# Fitting a nanobody to an FkbM family methyltransferase

How can a binder cover greasy side chains while also satisfying the charges beside them? This site on a bacterial FkbM family methyltransferase mixes both with exposed backbone, and burying a polar group without a partner costs energy.

Target sequence: MDWLSWVAGIGGRAPVRPDKPRDPMAQLVALLHHHAIDLVLDVGANAGQYGARLRRYGYGGRLLSFEPLASAHAALSARARDDAAWEVAPAMALGERDGEVEIGVSAESDMSSLLAQNDLLRRLSPSSVVQAREKVAMRRLDGIDVGPAVRLHLKVDVQGYEPQVLAGAAGLLDRLTSLQLEMALVSLYQGERDWRRMIDEMDERGFDLHLVLPGYFERKLARQLQMDGVFVRREPSSAPPRCTPGPSTTKAETA

Starting nanobody: QVQLQESGGGLVQPGGSLRLSCAASGFTFSDYVMSWVRQAPGEGREWVSDITDSGRIMFYADSVKGRFTIARDNVKNTLYLLMDSLKSDDTAVYYCARTDGGRRVTASDYAHWGQGTQVTVSS

Structure prediction before any mutation:
């Protein structure tokens, strides 16, 4: 109740000091609202943690989640069950062609990848060691028909397979408003593309980096090993961009 | 008992159109993602299209995107494939397929299939 008392007696209390920078997830949701995102494509959803956090932080739009592995997909489906705007695709890996592939499954499912693990990851996380392989469908993301969605956000977190997911999304790229990629600061998977190359490739495709979110921090090394980059499509250089809310809409800012 | 019955196949000229239907019974149709899969003579099975249980999200193989439309009627428990601009390469037996109980499946792993309906595209 002190803030109510503070507002009522402004001359009698010190002003509230500016808060520290906002939570990165609050910044992400603010970005999604600012660009009027009406569908989030969540590739590599695992058990649905990203979608759940978006909901917690006030994103109320559509979600479509993709997860290839059976146990994670079951958890994801259970989490999305009571949310009418959150759909889960059939279990599939996304990549550059349609077909079937094998994925190495680790005890820690968020460390599973189509790429072989390197020695560093094996030593840092014994639970990341591949225990089995699962045969899963692979499909191109640009085979999707999302209906009338106009402003798309694509999140890709597939442990080093991000370039291949993007190659399979080629027919969809012009419809993306924003793109969120997990990027390696230190390679954890064989053949993994590093963050510098990922940023350069996004720039060549017309996307600017607007937000960076921290990812995997390894306490044994006191080192950030992964981060997310949030990229936004450059608008043609003409008139300045307009503010997103129209006069007749109660939009994302209320989330 | 899950039952899937395809119909609507036939002989058509290149550039022609067909509508396939799949009548579903023995399960709550509206709870399942549904698929079309095809098999050409001497070939393996090829995934064609998926539709989510709500019918709001559709997926297409690159070979058919822009020419085929998957649809469903959850009241009539019927899955459809509207095929336009047919080519000789589309000649195949077309199967309606269901995912198994919320488990992921590949095209080779679909738990329930219909008997298939023949589509022949020939001049």

All structures and outcomes here are computed predictions, untested by experiment. Residues are numbered sequentially along each chain, not by an antibody scheme. Target residues are labelled as such, and all others belong to the nanobody.

## CDR3 and the CDR2 strand

Problem 1. Ala107 and Ser108 in CDR3 only graze target Glu100. What do A107K and S108Q do?

Solution. Predicted affinity is lower, so the starting design remains the running best. Gln108 hydrogen-bonds to target Arg139, but Lys107 finds no steady partner and Thr106 stops packing against target Glu100. The new bond may not repay that loss.

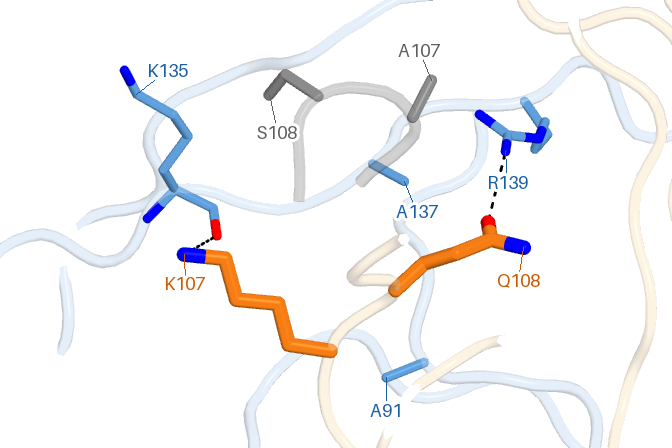
A107K and S108Q near target Lys135 and Arg139, with old side chains gray, new ones orange and target residues blue. Each close-up shows one of several predicted models, with close polar atoms joined by dashes; some don't hold up in repeat predictions, and the text doesn't count them.

Problem 2. Phe59 rests against target Phe66, Ala89 and Ile144, Arg104 against target Ala91 and Val136, and Tyr110 brushes target Arg139. How do F59Y, R104F and Y110Q fare?

Solution. Predicted affinity is much lower, and the nanobody cannot be placed reliably. Adding a hydroxyl to the greasy surroundings of position 59 is one possible cause.

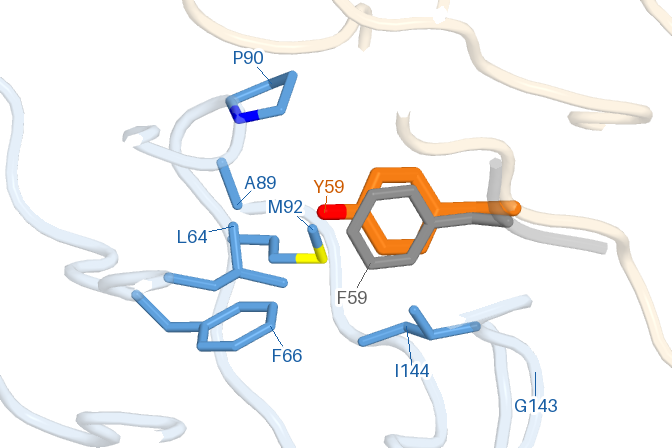
F59Y among target Phe66, Ala89 and Ile144.

Problem 3. Ser54 hydrogen-bonds to target Glu87, Met58 lies against target Asp145 and pairs with its backbone, and Ser108 grazes target Glu100. What follows from S54T, M58T and S108R?

Solution. The variant has far lower predicted affinity and no dependable pose. Threonine branches close to the backbone and might disturb the CDR2 hydrogen bonds, though Arg108 could also be responsible.

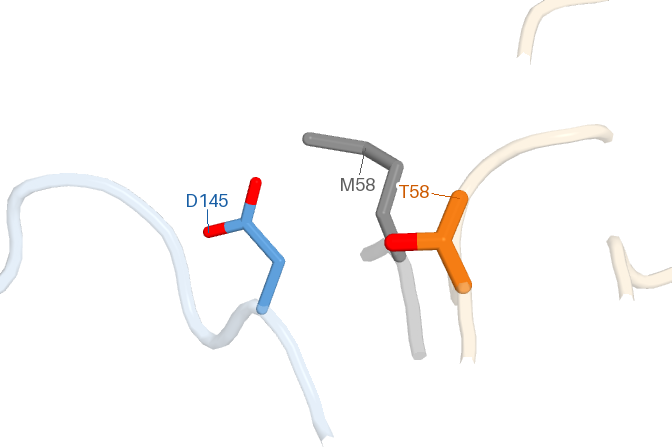
M58T beside target Asp145.

Problem 4. Ile57 sits on target Leu64 and Ile144, while Thr106 touches target Lys135 and hydrogen-bonds to target Glu100. What about I57S and T106R?

Solution. Predicted affinity ends up much lower, with the complex uncertain. Serine probably covers too little of the hydrophobic patch, and arginine may be unwelcome beside the target's lysine.

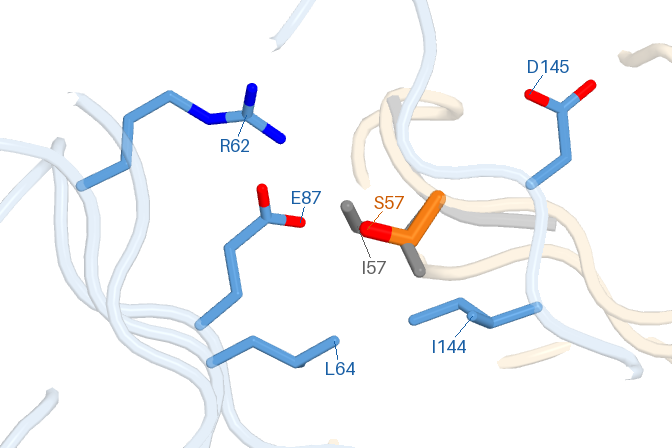
I57S near target Leu64 and Ile144.

Problem 5. Ile57 covers target Leu64 and Ile144, whereas Gly102 and Tyr110 skim target His73 and Arg139, respectively. How do I57E, G102Y and Y110H compare?

Solution. They give far lower predicted affinity, and no convincing arrangement emerges. Pressing a carboxylate against hydrocarbon is likely costly, although the CDR3 mutations may contribute.

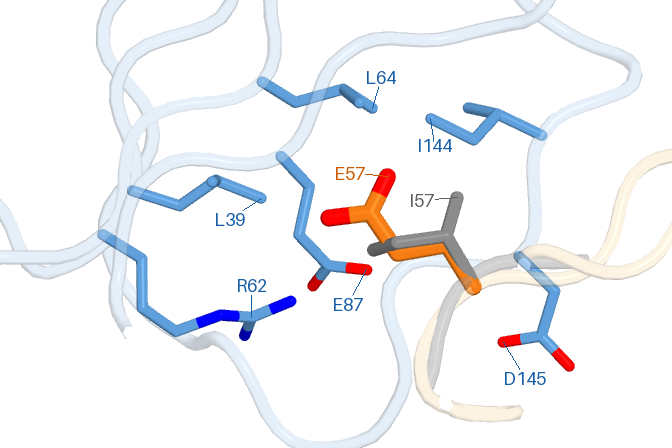
I57E near target Leu64, Glu87 and Ile144.

Problem 6. Ser54 bonds to target Glu87, and Arg104 leans on target Ala91 and Val136. What happens with S54Y and R104M?

Solution. Predicted affinity is much lower. With no trustworthy pose the reason is unclear, but tyrosine probably cannot reproduce serine's short reach to the carboxylate.

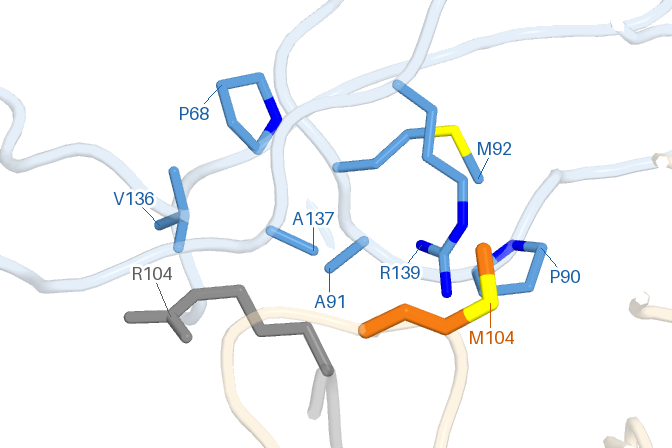
R104M beside target Ala91, Val136 and Arg139.

Problem 7. Arg104 contacts target Ala91 and Val136, while Val105 scarcely reaches target Ala91 and Ala137. What is the effect of R104S and V105A?

Solution. Predicted affinity is much higher, and both mutations enter the running best. Ser104 pairs backbone to backbone with target Ala91, touches target Met92 and hydrogen-bonds to target Arg139. Ala105 adds a backbone hydrogen bond to that arginine, although Ile57 slips off target Ile144. Together, the smaller side chains seem to let CDR3 approach more closely.

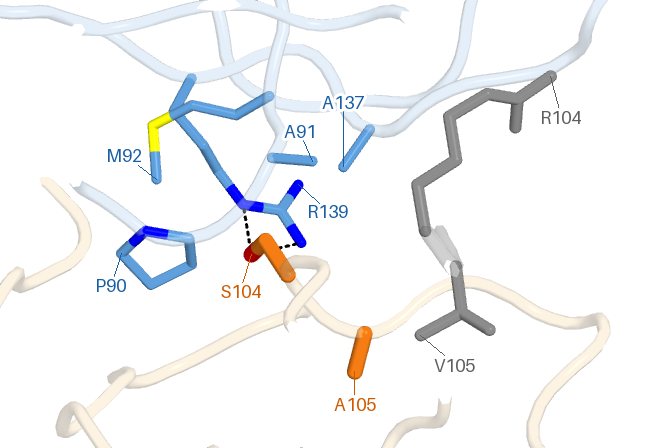
R104S and V105A near target Ala91, Met92 and Arg139.

## Around target Pro90

Problem 8. In the running best, Thr52 lies against target Pro90, and Ala107 makes a backbone hydrogen bond to target Glu100. What do T52Y and A107S bring?

Solution. The result is far lower predicted affinity, without a reliable pose. A tyrosine ring may simply not fit beside the proline.

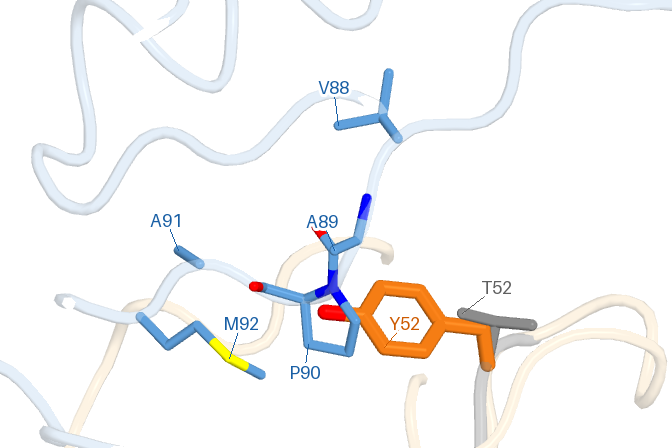
T52Y near target Ala89, Pro90 and Ala91.

Problem 9. Phe59 now contacts target Phe66, Ala89, Pro90, Met92 and Ile144, and Gly102 pairs with the backbone of target Ala91. How do F59S and G102E perform?

Solution. Predicted affinity is much lower, and the placement becomes uncertain. Removing the ring probably leaves a cavity, while glutamate may hinder the loop's close approach.

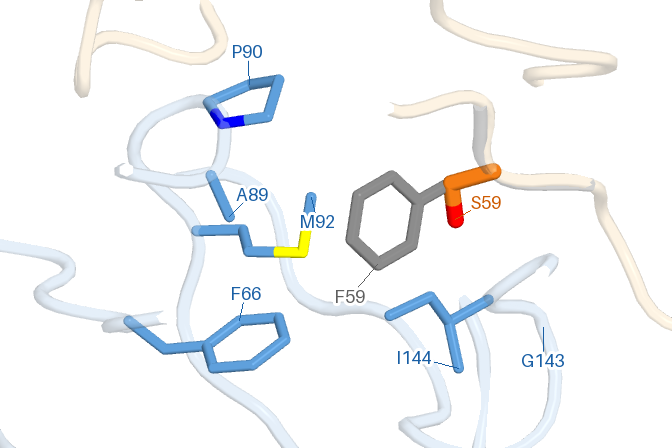
F59S among target Phe66, Met92 and Ile144.

Problem 10. Thr99 has no steady partner, Gly101 grazes target His73, and Ala107 makes its backbone bond to target Glu100. What comes of T99N, G101P and A107I?

Solution. Predicted affinity is higher, making this the running best. Asn99 meets target Pro90, Pro101 meets target Ser77, and Ile107 keeps the backbone bond. Asp50 gains contact with target Pro90 and a salt bridge to target Arg139, while Thr52 trades that proline for a hydrogen bond to target Glu87. Ile57 and Lys65 lose some packing. Pro101 may stiffen the loop usefully, but no single mutation can be credited.

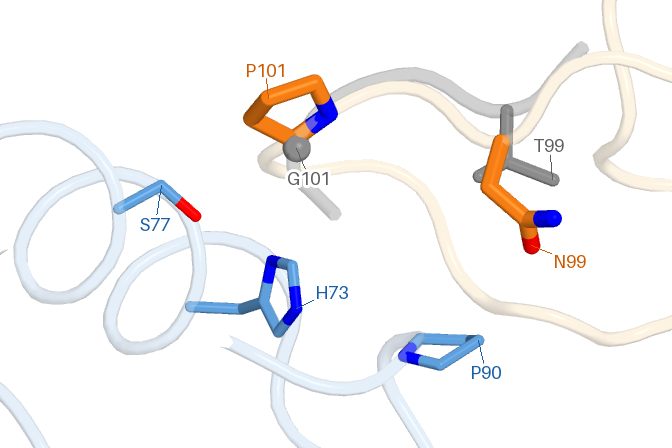
T99N and G101P near target His73, Ser77 and Pro90.

Problem 11. Asn99 touches target Pro90, and Thr106 nestles among target Glu100, Lys135, Val136 and Ala137. What do N99Q and T106H change?

Solution. This pair has much lower predicted affinity. Gln99 still touches the proline, and His106 hydrogen-bonds to target Glu100 but leaves target Lys135. Despite new contacts from Phe59 and Asp62, the Asp50 salt bridge and the Pro101 contact disappear, suggesting that the larger residues shift the interface.

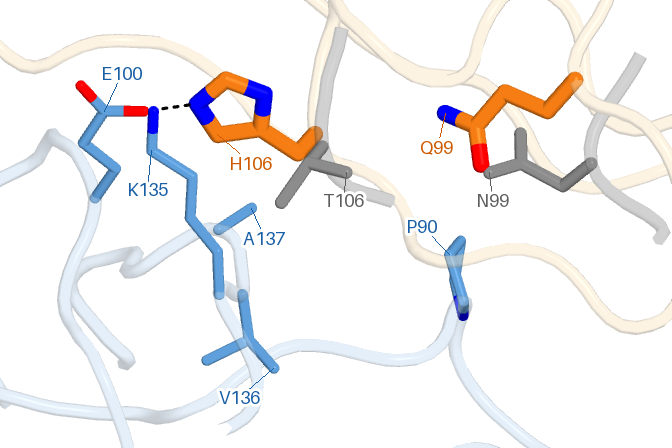
N99Q and T106H near target Pro90, Glu100 and Val136.

## The flanks at target Glu87 and Ala137

Problem 12. Val33 in CDR1 touches target Pro90, and Ile57 covers target Leu64 and Ile144. Where do V33I and I57R lead?

Solution. Predicted affinity is far lower, with no credible pose. Arginine would bring charge onto a hydrophobic patch near target Arg62, and Ile33 might crowd the proline.

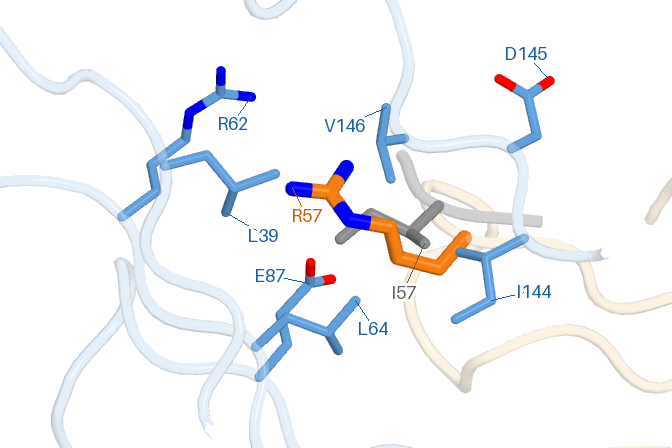
I57R near target Arg62, Leu64 and Ile144.

Problem 13. Ser54 hydrogen-bonds to target Glu87, and Tyr110 now does so to target Arg139. What results from S54D and Y110F?

Solution. Much lower predicted affinity follows, and the complex is poorly defined. Aspartate likely repels the glutamate, and phenylalanine lacks a hydroxyl to offer the arginine.

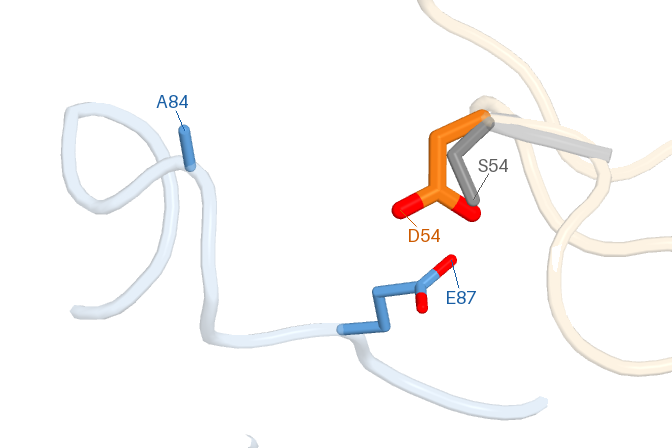
S54D beside target Ala84 and Glu87.

Problem 14. Ser104 now only skims target Ala91 and Lys135 through Ala137, while Ala105 pairs with the backbone of target Ala91. How do S104T and A105G fare?

Solution. Predicted affinity is essentially unchanged, and the running best stays. Thr104 reaches target Glu134, and Phe59 and Asp62 gain contacts. Position 105 loses its backbone bond, Asp50 its salt bridge and Thr106 some packing, so gains and losses may cancel.

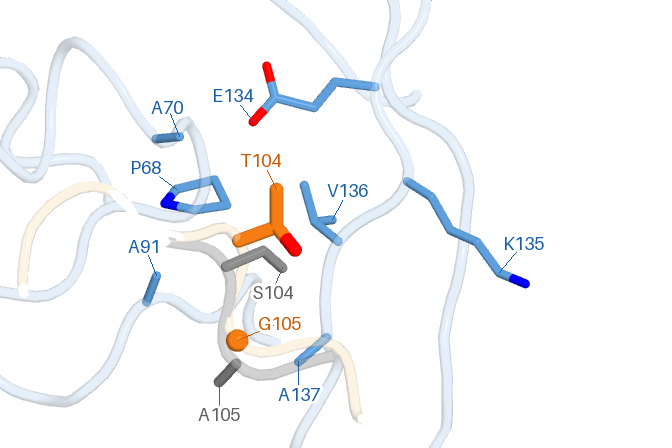
S104T and A105G near target Ala91, Glu134 and Ala137.

Problem 15. Asp50 touches target Pro90 and pairs with target Arg139. Arg56 bonds to target Glu87 and Ala84 near the like charge of target Arg62, and Ile57 covers target Leu64 and Ile144. What about D50K, R56H and I57N?

Solution. Predicted affinity comes out far lower, and no pose is convincing. Both salt bridges are probably lost, along with hydrophobic cover.

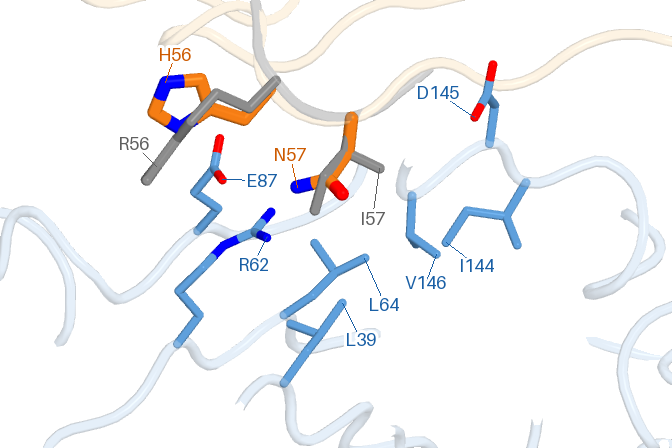
R56H and I57N near target Arg62, Leu64 and Glu87.

## The whole interface

The best design comes from trial 10. It carries T99N, G101P, R104S, V105A and A107I, with a confidently modelled interface and much higher predicted affinity than the start.

Final sequence: QVQLQESGGGLVQPGGSLRLSCAASGFTFSDYVMSWVRQAPGEGREWVSDITDSGRIMFYADSVKGRFTIARDNVKNTLYLLMDSLKSDDTAVYYCARNDPGRSATISDYAHWGQGTQVTVSS

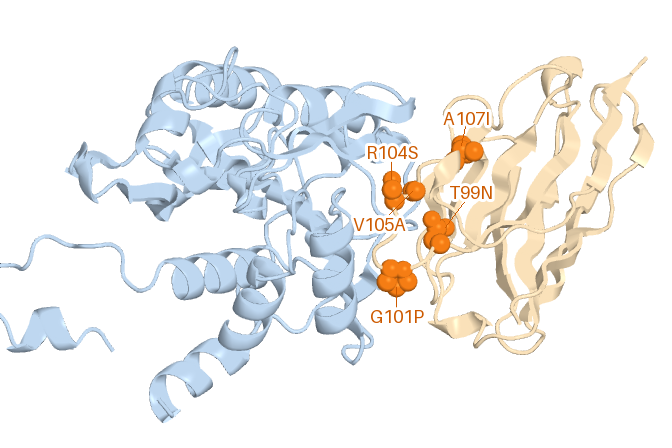
The final complex, with the target pale blue, the nanobody pale orange and side chains that differ from the start as orange spheres.

The predictions favor hydrophobic Ile57 and Phe59 over target Leu64, Phe66 and Ile144, with the backbones of Met58 and Tyr60 bonded to target Asp145 and Gly143. Around this core, Thr52, Ser54 and Arg56 offer hydroxyls and positive charge to target Glu87, while Asp50 and Tyr110 offer a carboxylate and a hydroxyl to target Arg139. Val33 and Asn99 cover target Pro90.

In CDR3, they favor small residues at 104 and 105, alongside Pro101, Gly102 and a compact Thr106, apparently letting the backbone reach the target. They disfavor polar or charged replacements at 57 and 59, bulk at 52, 54, 102 and 106, and charges that match a neighbouring target residue. Because every trial combines mutations, these preferences for individual positions remain inferences.